The target is a diaminohydroxyphosphoribosylaminopyrimidine deaminase from Cytophagales, possibly one domain of it: MSDELYMRRVLELAERGKDKVAPNPLVGCILVKDDQIIGEGWHQEYGKAHAERNAIDSVKNPELIPGSTAFVNLEPCSHYGKTPPCSDLLVHHRVKRVVISNIDPNPLVDGGGIKKLREAGIEVIVGILKQEGEALNHAFFQHMKQKIGPESIIS

The starting design is a 90-residue minibinder: QEYDDFYELQQAIYDSMSEEQQEYIEQFEYVGEEIYEALLSQIGDEITLVYEGEEVTKTIDELLELHREMEAKVEQIWKEARERFLAENQ

Here is the predicted structure of the unmutated complex.
Amino acid sequence: MSDELYMRRVLELAERGKDKVAPNPLVGCILVKDDQIIGEGWHQEYGKAHAERNAIDSVKNPELIPGSTAFVNLEPCSHYGKTPPCSDLLVHHRVKRVVISNIDPNPLVDGGGIKKLREAGIEVIVGILKQEGEALNHAFFQHMKQKIGPESIIS
Amino acid sequence: QEYDDFYELQQAIYDSMSEEQQEYIEQFEYVGEEIYEALLSQIGDEITLVYEGEEVTKTIDELLELHREMEAKVEQIWKEARERFLAENQ
Repeated sequence: MSDELYMRRVLELAERGKDKVAPNPLVGCILVKDDQIIGEGWHQEYGKAHAERNAIDSVKNPELIPGSTAFVNLEPCSHYGKTPPCSDLLVHHRVKRVVISNIDPNPLVDGGGIKKLREAGIEVIVGILKQEGEALNHAFFQHMKQKIGPESIIS
Repeated sequence: QEYDDFYELQQAIYDSMSEEQQEYIEQFEYVGEEIYEALLSQIGDEITLVYEGEEVTKTIDELLELHREMEAKVEQIWKEARERFLAENQ
């Protein structure tokens, strides 16, 4: 199954959070090992666990997670608050490859998740179903782009 | 259901921090939440929030810079706490 087909499944999962996660964007995640989905999750409710955590927690046999590929529609968060960032979660579980639809337009995040993943030696692919991912979270992307300077909006 | 030791470990590290360090992290999260809400609201360029016990009014750009400065300190707080915790609990 291609990266695009797996990402389409991620977007379908993300959509399940509709009307429950605002003001947060819709986020889904799957883990794939040996061409099989071994875990899946989505951000289900505002203030609750992120999609990546839910996907990791869904895996019946955690020994399959090392060396797997994580598909997530939005860049994993990268900084600590009171809880660890999802980029550190993926590193801890020794995920081999992360496939992302959209970079997070939120200037509080701004590429930091991708940087942390790559610094840990994880292969990161960005832009799979980019337009579909942006359409899923259209209002979120619009709000974030309007507050960013003209140079950020252009790129 | 087995516990994911990643989150148990991180919670233990957080709980080992001083009250001042935990309060700084909470203030960092509060500042981030105020910026996030302003970015989503499309209301003006300025935010009024409580910082260091006083109401201040700043632009989103000024708060993003403050947030980055606080983030660097938060990352350092976590780094030091993790190193200390792991050294004491090996």

The site centers on a target loop containing His79, Tyr80, Gly81, Lys82 and Pro84, approached by all three binder helices. Binder helix 1 also reaches the target's Arg53, Leu89 and His92. Helix 2 extends to a largely nonpolar patch around the target's Pro23, Pro107, Leu108 and Met144. All structures and binding effects here are computed, not measured, and may be mistaken.

What does I25Q+V74R, in helices 2 and 3, do to the starting design?

Result: It is predicted to bind worse. Binder Ile25 rests against target Gly81 and Lys82, whereas glutamine only grazes the loop. Arg74 keeps valine's contact with target Tyr80. Lost nonpolar packing or arginine's bulk could be responsible, and the starting design remains the running best.

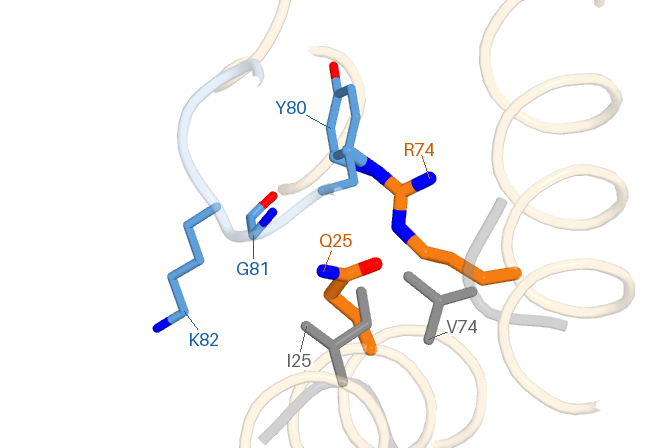
I25Q+V74R near target Tyr80, Gly81 and Lys82, with old side chains gray, new ones orange and target residues blue. Throughout, dashed lines are the polar contacts of just the one model drawn; a bond that most other predictions lack is treated as absent in the text.

How does V74S+E75Q, in helix 3, compare?

Result: The pair is predicted to be tolerated, without gain, and is set aside. Binder Ser74 trades packing on target Tyr80 for a hydrogen bond to its backbone, perhaps an even exchange. Glu75 has little target contact to lose in this model.

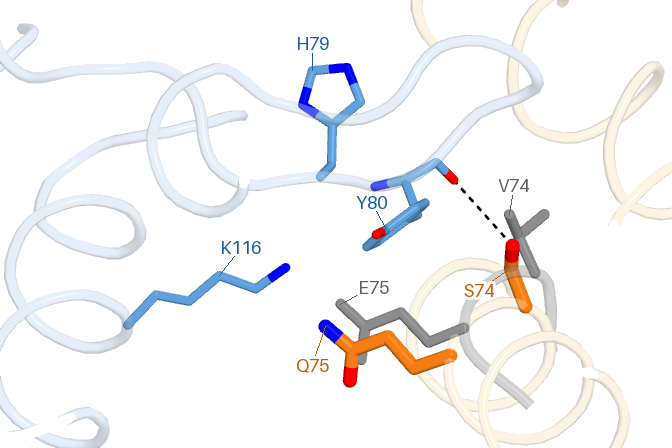
V74S+E75Q beside target His79, Tyr80 and Lys116.

What happens with Q10M in helix 1?

Result: This mutation is predicted to improve binding and gives the new running best. Both side chains lie against target Pro84, but methionine's nonpolar chain probably suits the proline ring better than a polar amide does.

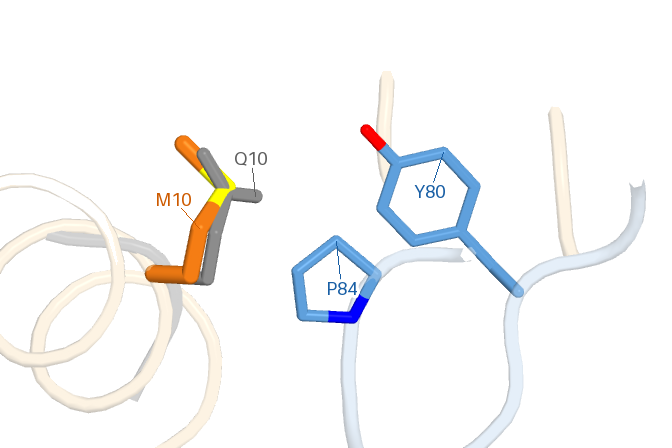
Q10M with target Tyr80 and Pro84.

What about F6A, a turn earlier?

Result: The design is less likely to bind, by the model, so Phe6 stays. Its ring spans target Pro84, Leu89 and His92, while alanine reaches only His92 and His93. A methyl group seems too small to cover this surface.

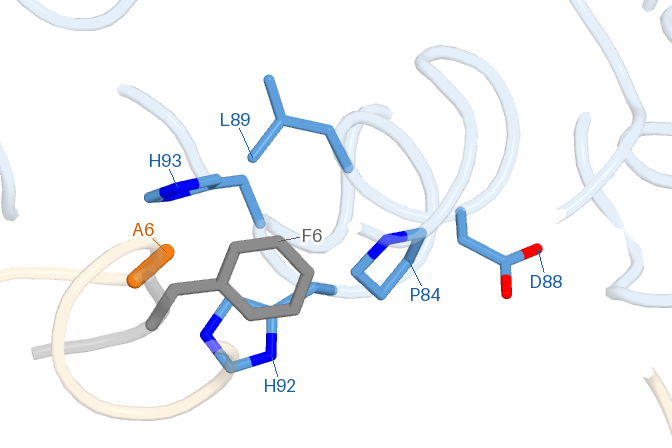
F6A among target Pro84, Asp88, Leu89, His92 and His93.

How does F6Y+R82K, in helices 1 and 3, fare?

Result: It is predicted to bind better and becomes the running best. Binder Tyr6 preserves the ring contacts with target Pro84, Leu89 and His92. The binder's new Lys82 packs against and hydrogen-bonds to target Tyr80, which arginine only skims in the preceding model. That may explain the gain, but neither mutation is tested alone.

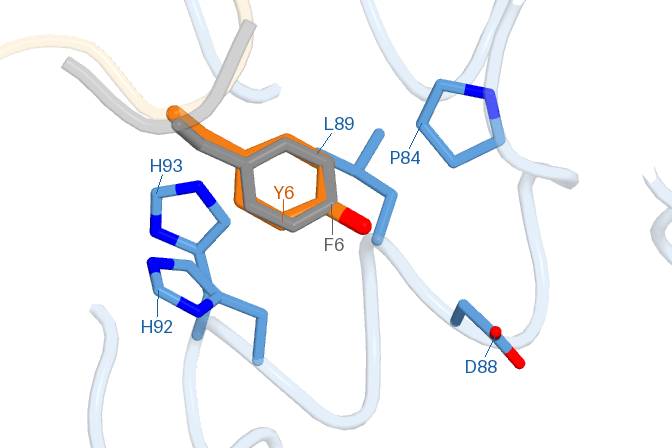
F6Y among target Pro84, Asp88, Leu89, His92 and His93.

What follows from Y14F in helix 1?

Result: Predicted binding is unchanged, and Tyr14 is kept. Either ring lies against target Lys82, suggesting that the hydroxyl contributes little.

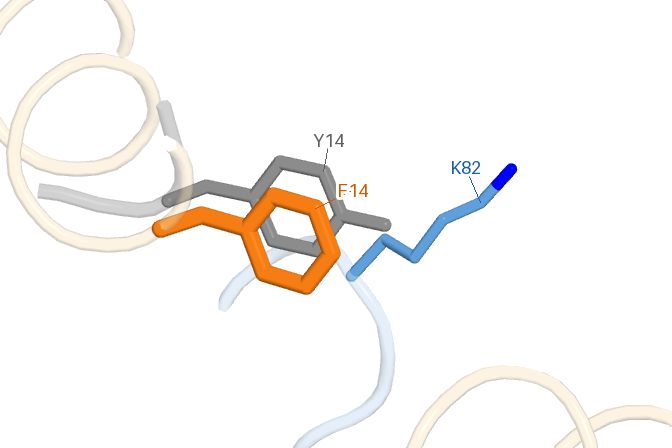
Y14F next to target Lys82.

And G32E+I47V, in helix 2 and a strand?

Result: The pair is predicted to be neutral and is not adopted. Binder Gly32 only brushes target Leu108, while glutamate touches and hydrogen-bonds to target His79. The bond may merely repay the cost of shedding water. Position 47 stays off the interface.

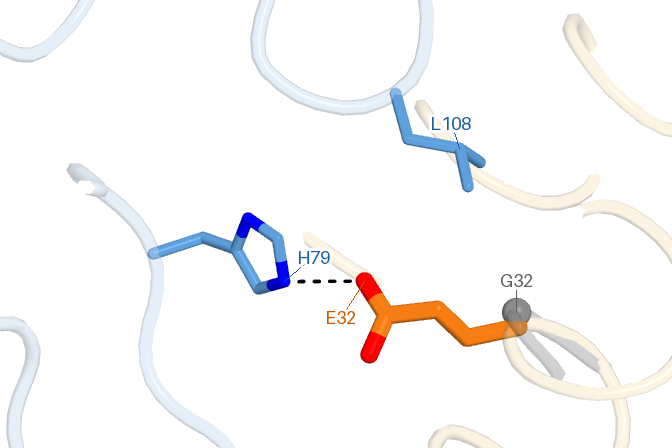
G32E with target His79 and Leu108.

What is the effect of E29T+W78V, in helices 2 and 3?

Result: It is predicted to impair binding severely and is dropped. Binder Glu29 hydrogen-bonds to the backbone of target Lys82, whereas the shorter threonine bonds to Gly81 instead. Val78 still touches target Tyr80 but lacks the ring NH with which tryptophan can bond to Gly81's backbone. The binder shifts, and its Tyr36 loses target Pro23.

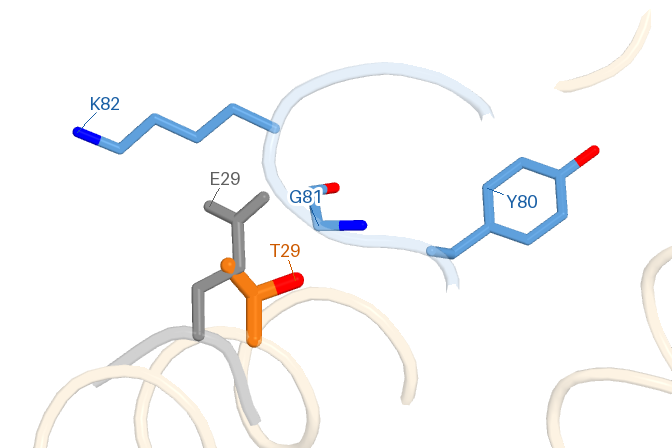
E29T beside target Tyr80, Gly81 and Lys82.

What about L39M+W78V, in the same two helices?

Result: This design is also predicted to bind far worse and is discarded. Binder Met39 keeps leucine's contacts with target Pro107, Met144 and Lys147, though not Ile148. The bond from position 78 to target Gly81 vanishes again. W78V is the likely cause of both large losses, although it is never tested alone.

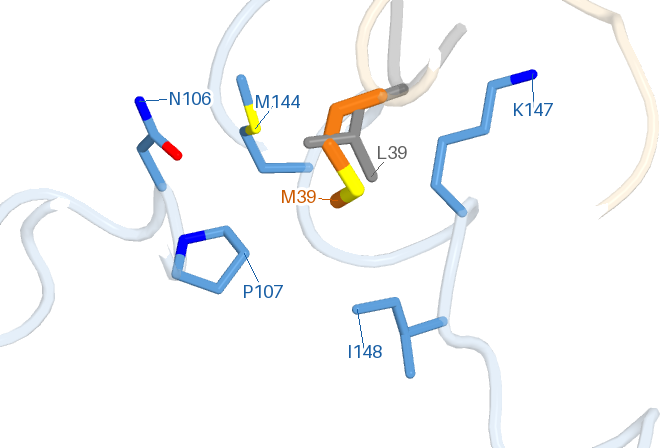
L39M near target Asn106, Pro107, Met144, Lys147 and Ile148.

What does E71A+K73R do in helix 3?

Result: The pair is predicted to boost binding, making it the running best. Binder Ala71 touches target His79 as glutamate does, and position 73 has no steady target contact. Binder Glu75 now sits near the like-charged target Asp88, but also packs on Tyr80 and forms a salt bridge with Lys116. The contacts at the mutated positions do not explain the gain.

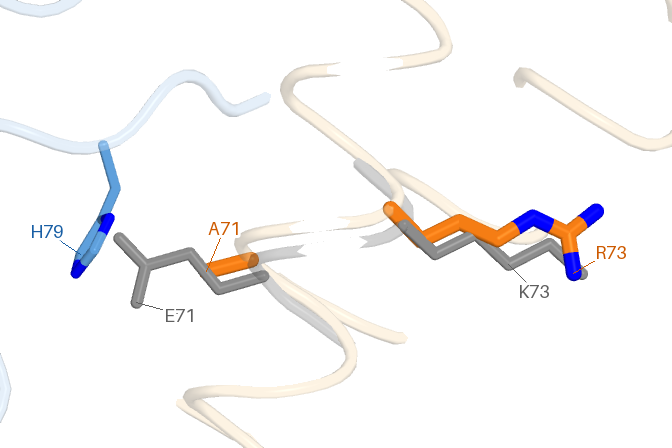
E71A+K73R with target His79.

How does V74Y, in helix 3, perform?

Result: It is far less likely to bind, by the model, so Val74 stays. Tyrosine still meets target Tyr80, but binder Tyr14 and Ile25 lose target Lys82, and Ile25 also loses Gly81. The large ring may push the loop away, which would also fit the earlier loss with arginine here.

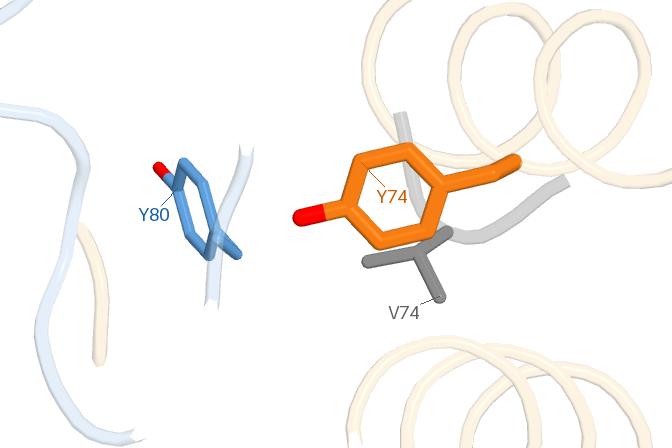
V74Y against target Tyr80.

What comes of Y7D+E52K, in helix 1 and a loop?

Result: The model predicts no real change in binding, and the running best stands. Binder Tyr7 packs against target Arg53, Pro84 and Leu89, whereas aspartate forms a salt bridge with Arg53. Position 52 is away from the interface.

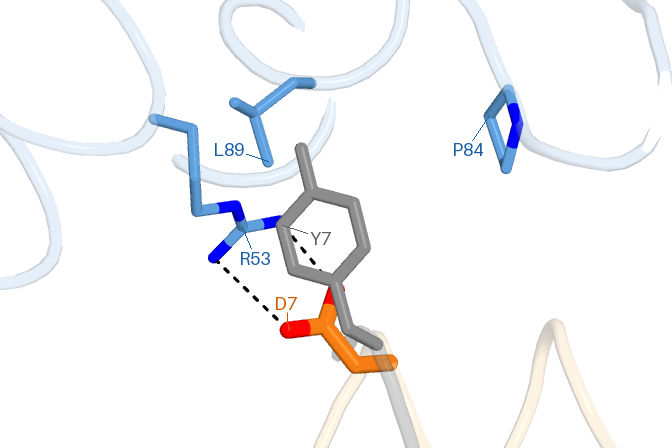
Y7D near target Arg53, Pro84 and Leu89.

What if the combination is E52K+E75D, in that loop and helix 3?

Result: It is predicted to be highly damaging and is rejected. Aspartate, one carbon shorter than binder Glu75, loses the salt bridge to target Lys116 and hardly reaches Tyr80, and the binder shifts. Since E52K appears harmless in the previous design, E75D is the likelier cause. Glutamine's earlier tolerance here, on a different background, suggests that length may matter more than charge.

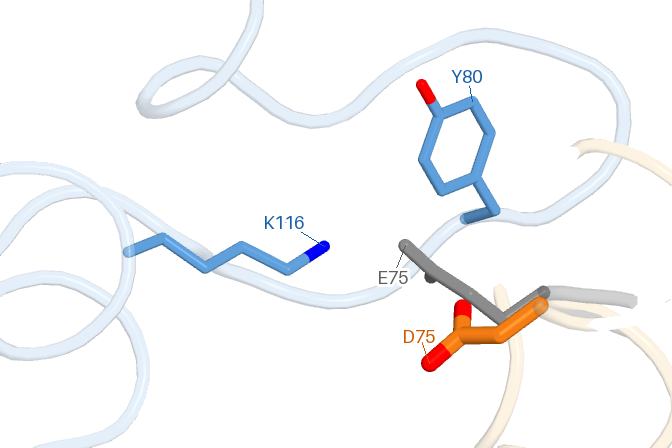
E75D with target Tyr80 and Lys116.

Where does G32E+R84Q, in helices 2 and 3, lead?

Result: Predicted binding holds level, and neither mutation is kept. This time binder Glu32 only skims target Leu108, as glycine does, so its earlier bond to His79 looks unreliable. Binder position 84 has no steady target contact.

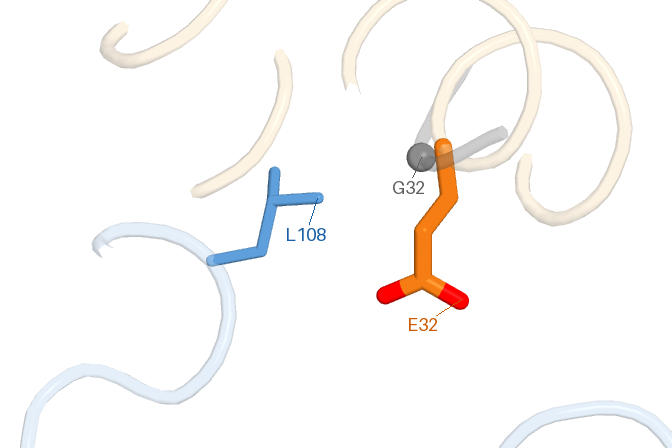
G32E beside target Leu108.

What does Y7D do alone?

Result: It is predicted to be tolerated but no better, so Tyr7 remains. The salt bridge to target Arg53 again replaces the ring's packing, suggesting that the two are worth about the same.

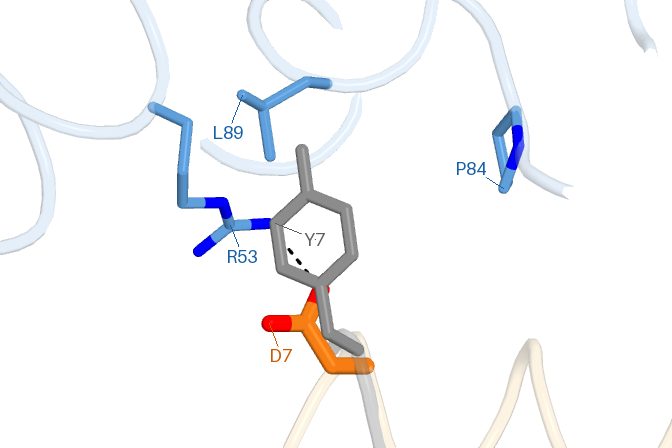
Y7D with target Arg53, Pro84 and Leu89.

And Q42E, in the loop after helix 2?

Result: The design is predicted to bind about equally well and is not adopted. Binder Gln42 touches target His143 and hydrogen-bonds to Gln146, while glutamate only grazes Lys147. These edge contacts seem dispensable.

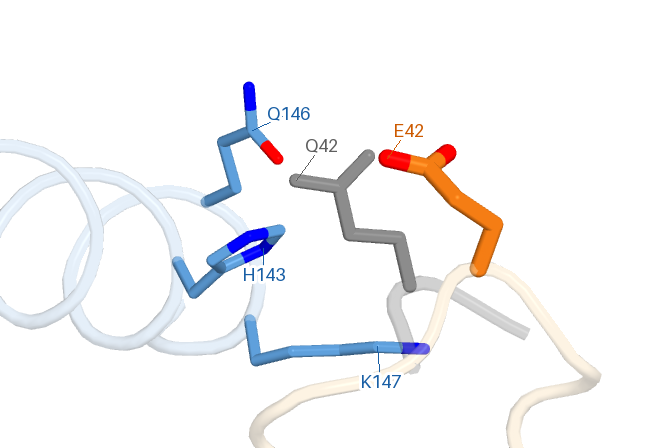
Q42E near target His143, Gln146 and Lys147.

How does Y36M+L40G, in helix 2, turn out?

Result: It is predicted to diminish binding and is dropped. Binder Met36 retains target Asn106, Leu108 and Met144, but gives up tyrosine's packing on Pro23 and Phe140 and its hydrogen bond to Pro23's backbone. Glycine loses Leu40's contacts with target Pro23, His143 and Met144, and may loosen the helix. Either mutation could be responsible.

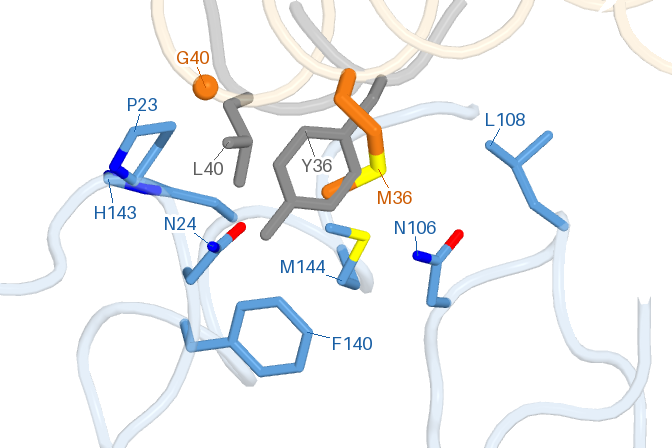
Y36M+L40G among target Pro23, Asn24, Asn106, Leu108, Phe140, His143 and Met144.

What is the outcome of L39Y+V74I, in helices 2 and 3?

Result: The pair is predicted to leave binding much the same and is not kept. Binder Tyr39 holds target Pro107 and Met144 while exchanging Lys147 for Ile148. Ile74 packs on target Tyr80 as valine does, so one extra carbon apparently fits.

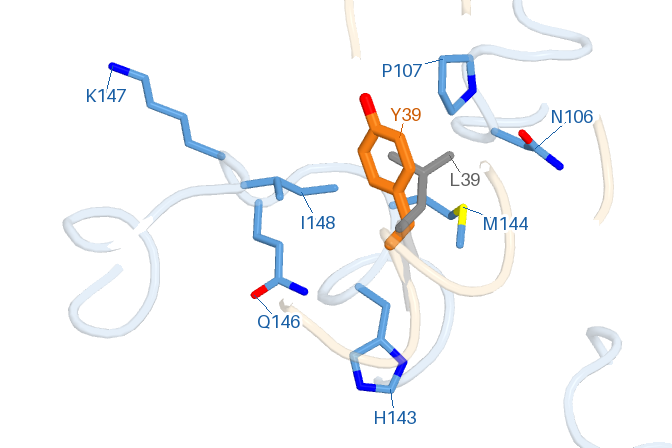
L39Y near target Asn106, Pro107, His143, Met144, Gln146, Lys147 and Ile148.

The best design overall carries F6Y+Q10M+E71A+K73R+R82K and is predicted to bind far better than the start, with a confidently modelled interface: QEYDDYYELMQAIYDSMSEEQQEYIEQFEYVGEEIYEALLSQIGDEITLVYEGEEVTKTIDELLELHREMAARVEQIWKEAKERFLAENQ

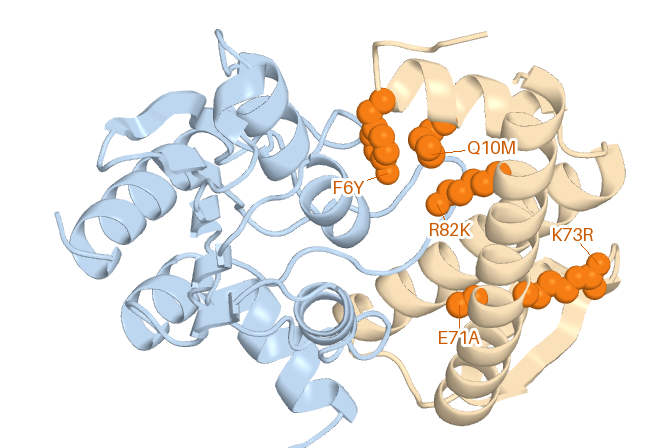
The final complex, with the target pale blue, the binder pale orange and side chains that differ from the start as orange spheres.

The predictions favor a close fit around the target loop from His79 to Pro84. On the binder, that means an aromatic ring at 6 and methionine at 10 over target Pro84, with a compact side chain at 74 against target Tyr80. Evidence from paired mutations also supports tryptophan at 78 and glutamate's reach at 75. Ile25 and Glu29 are worth retaining against target Gly81 and Lys82, while Ala71, Arg73 and the binder's Lys82 come from favorable pairs whose individual effects are unresolved.

At the patch around target Pro23 and Met144, the predictions favor keeping binder Tyr36 and Leu40, with a sizable hydrophobic residue at 39. Binder positions 7, 14, 32 and 42 accept the alternatives tried, and new polar contacts at 7 and 32 bring no predicted gain. The models argue against bulk at 74, shrinking the side chains at 6, 75 or 78, and stripping the packing from 36 and 40.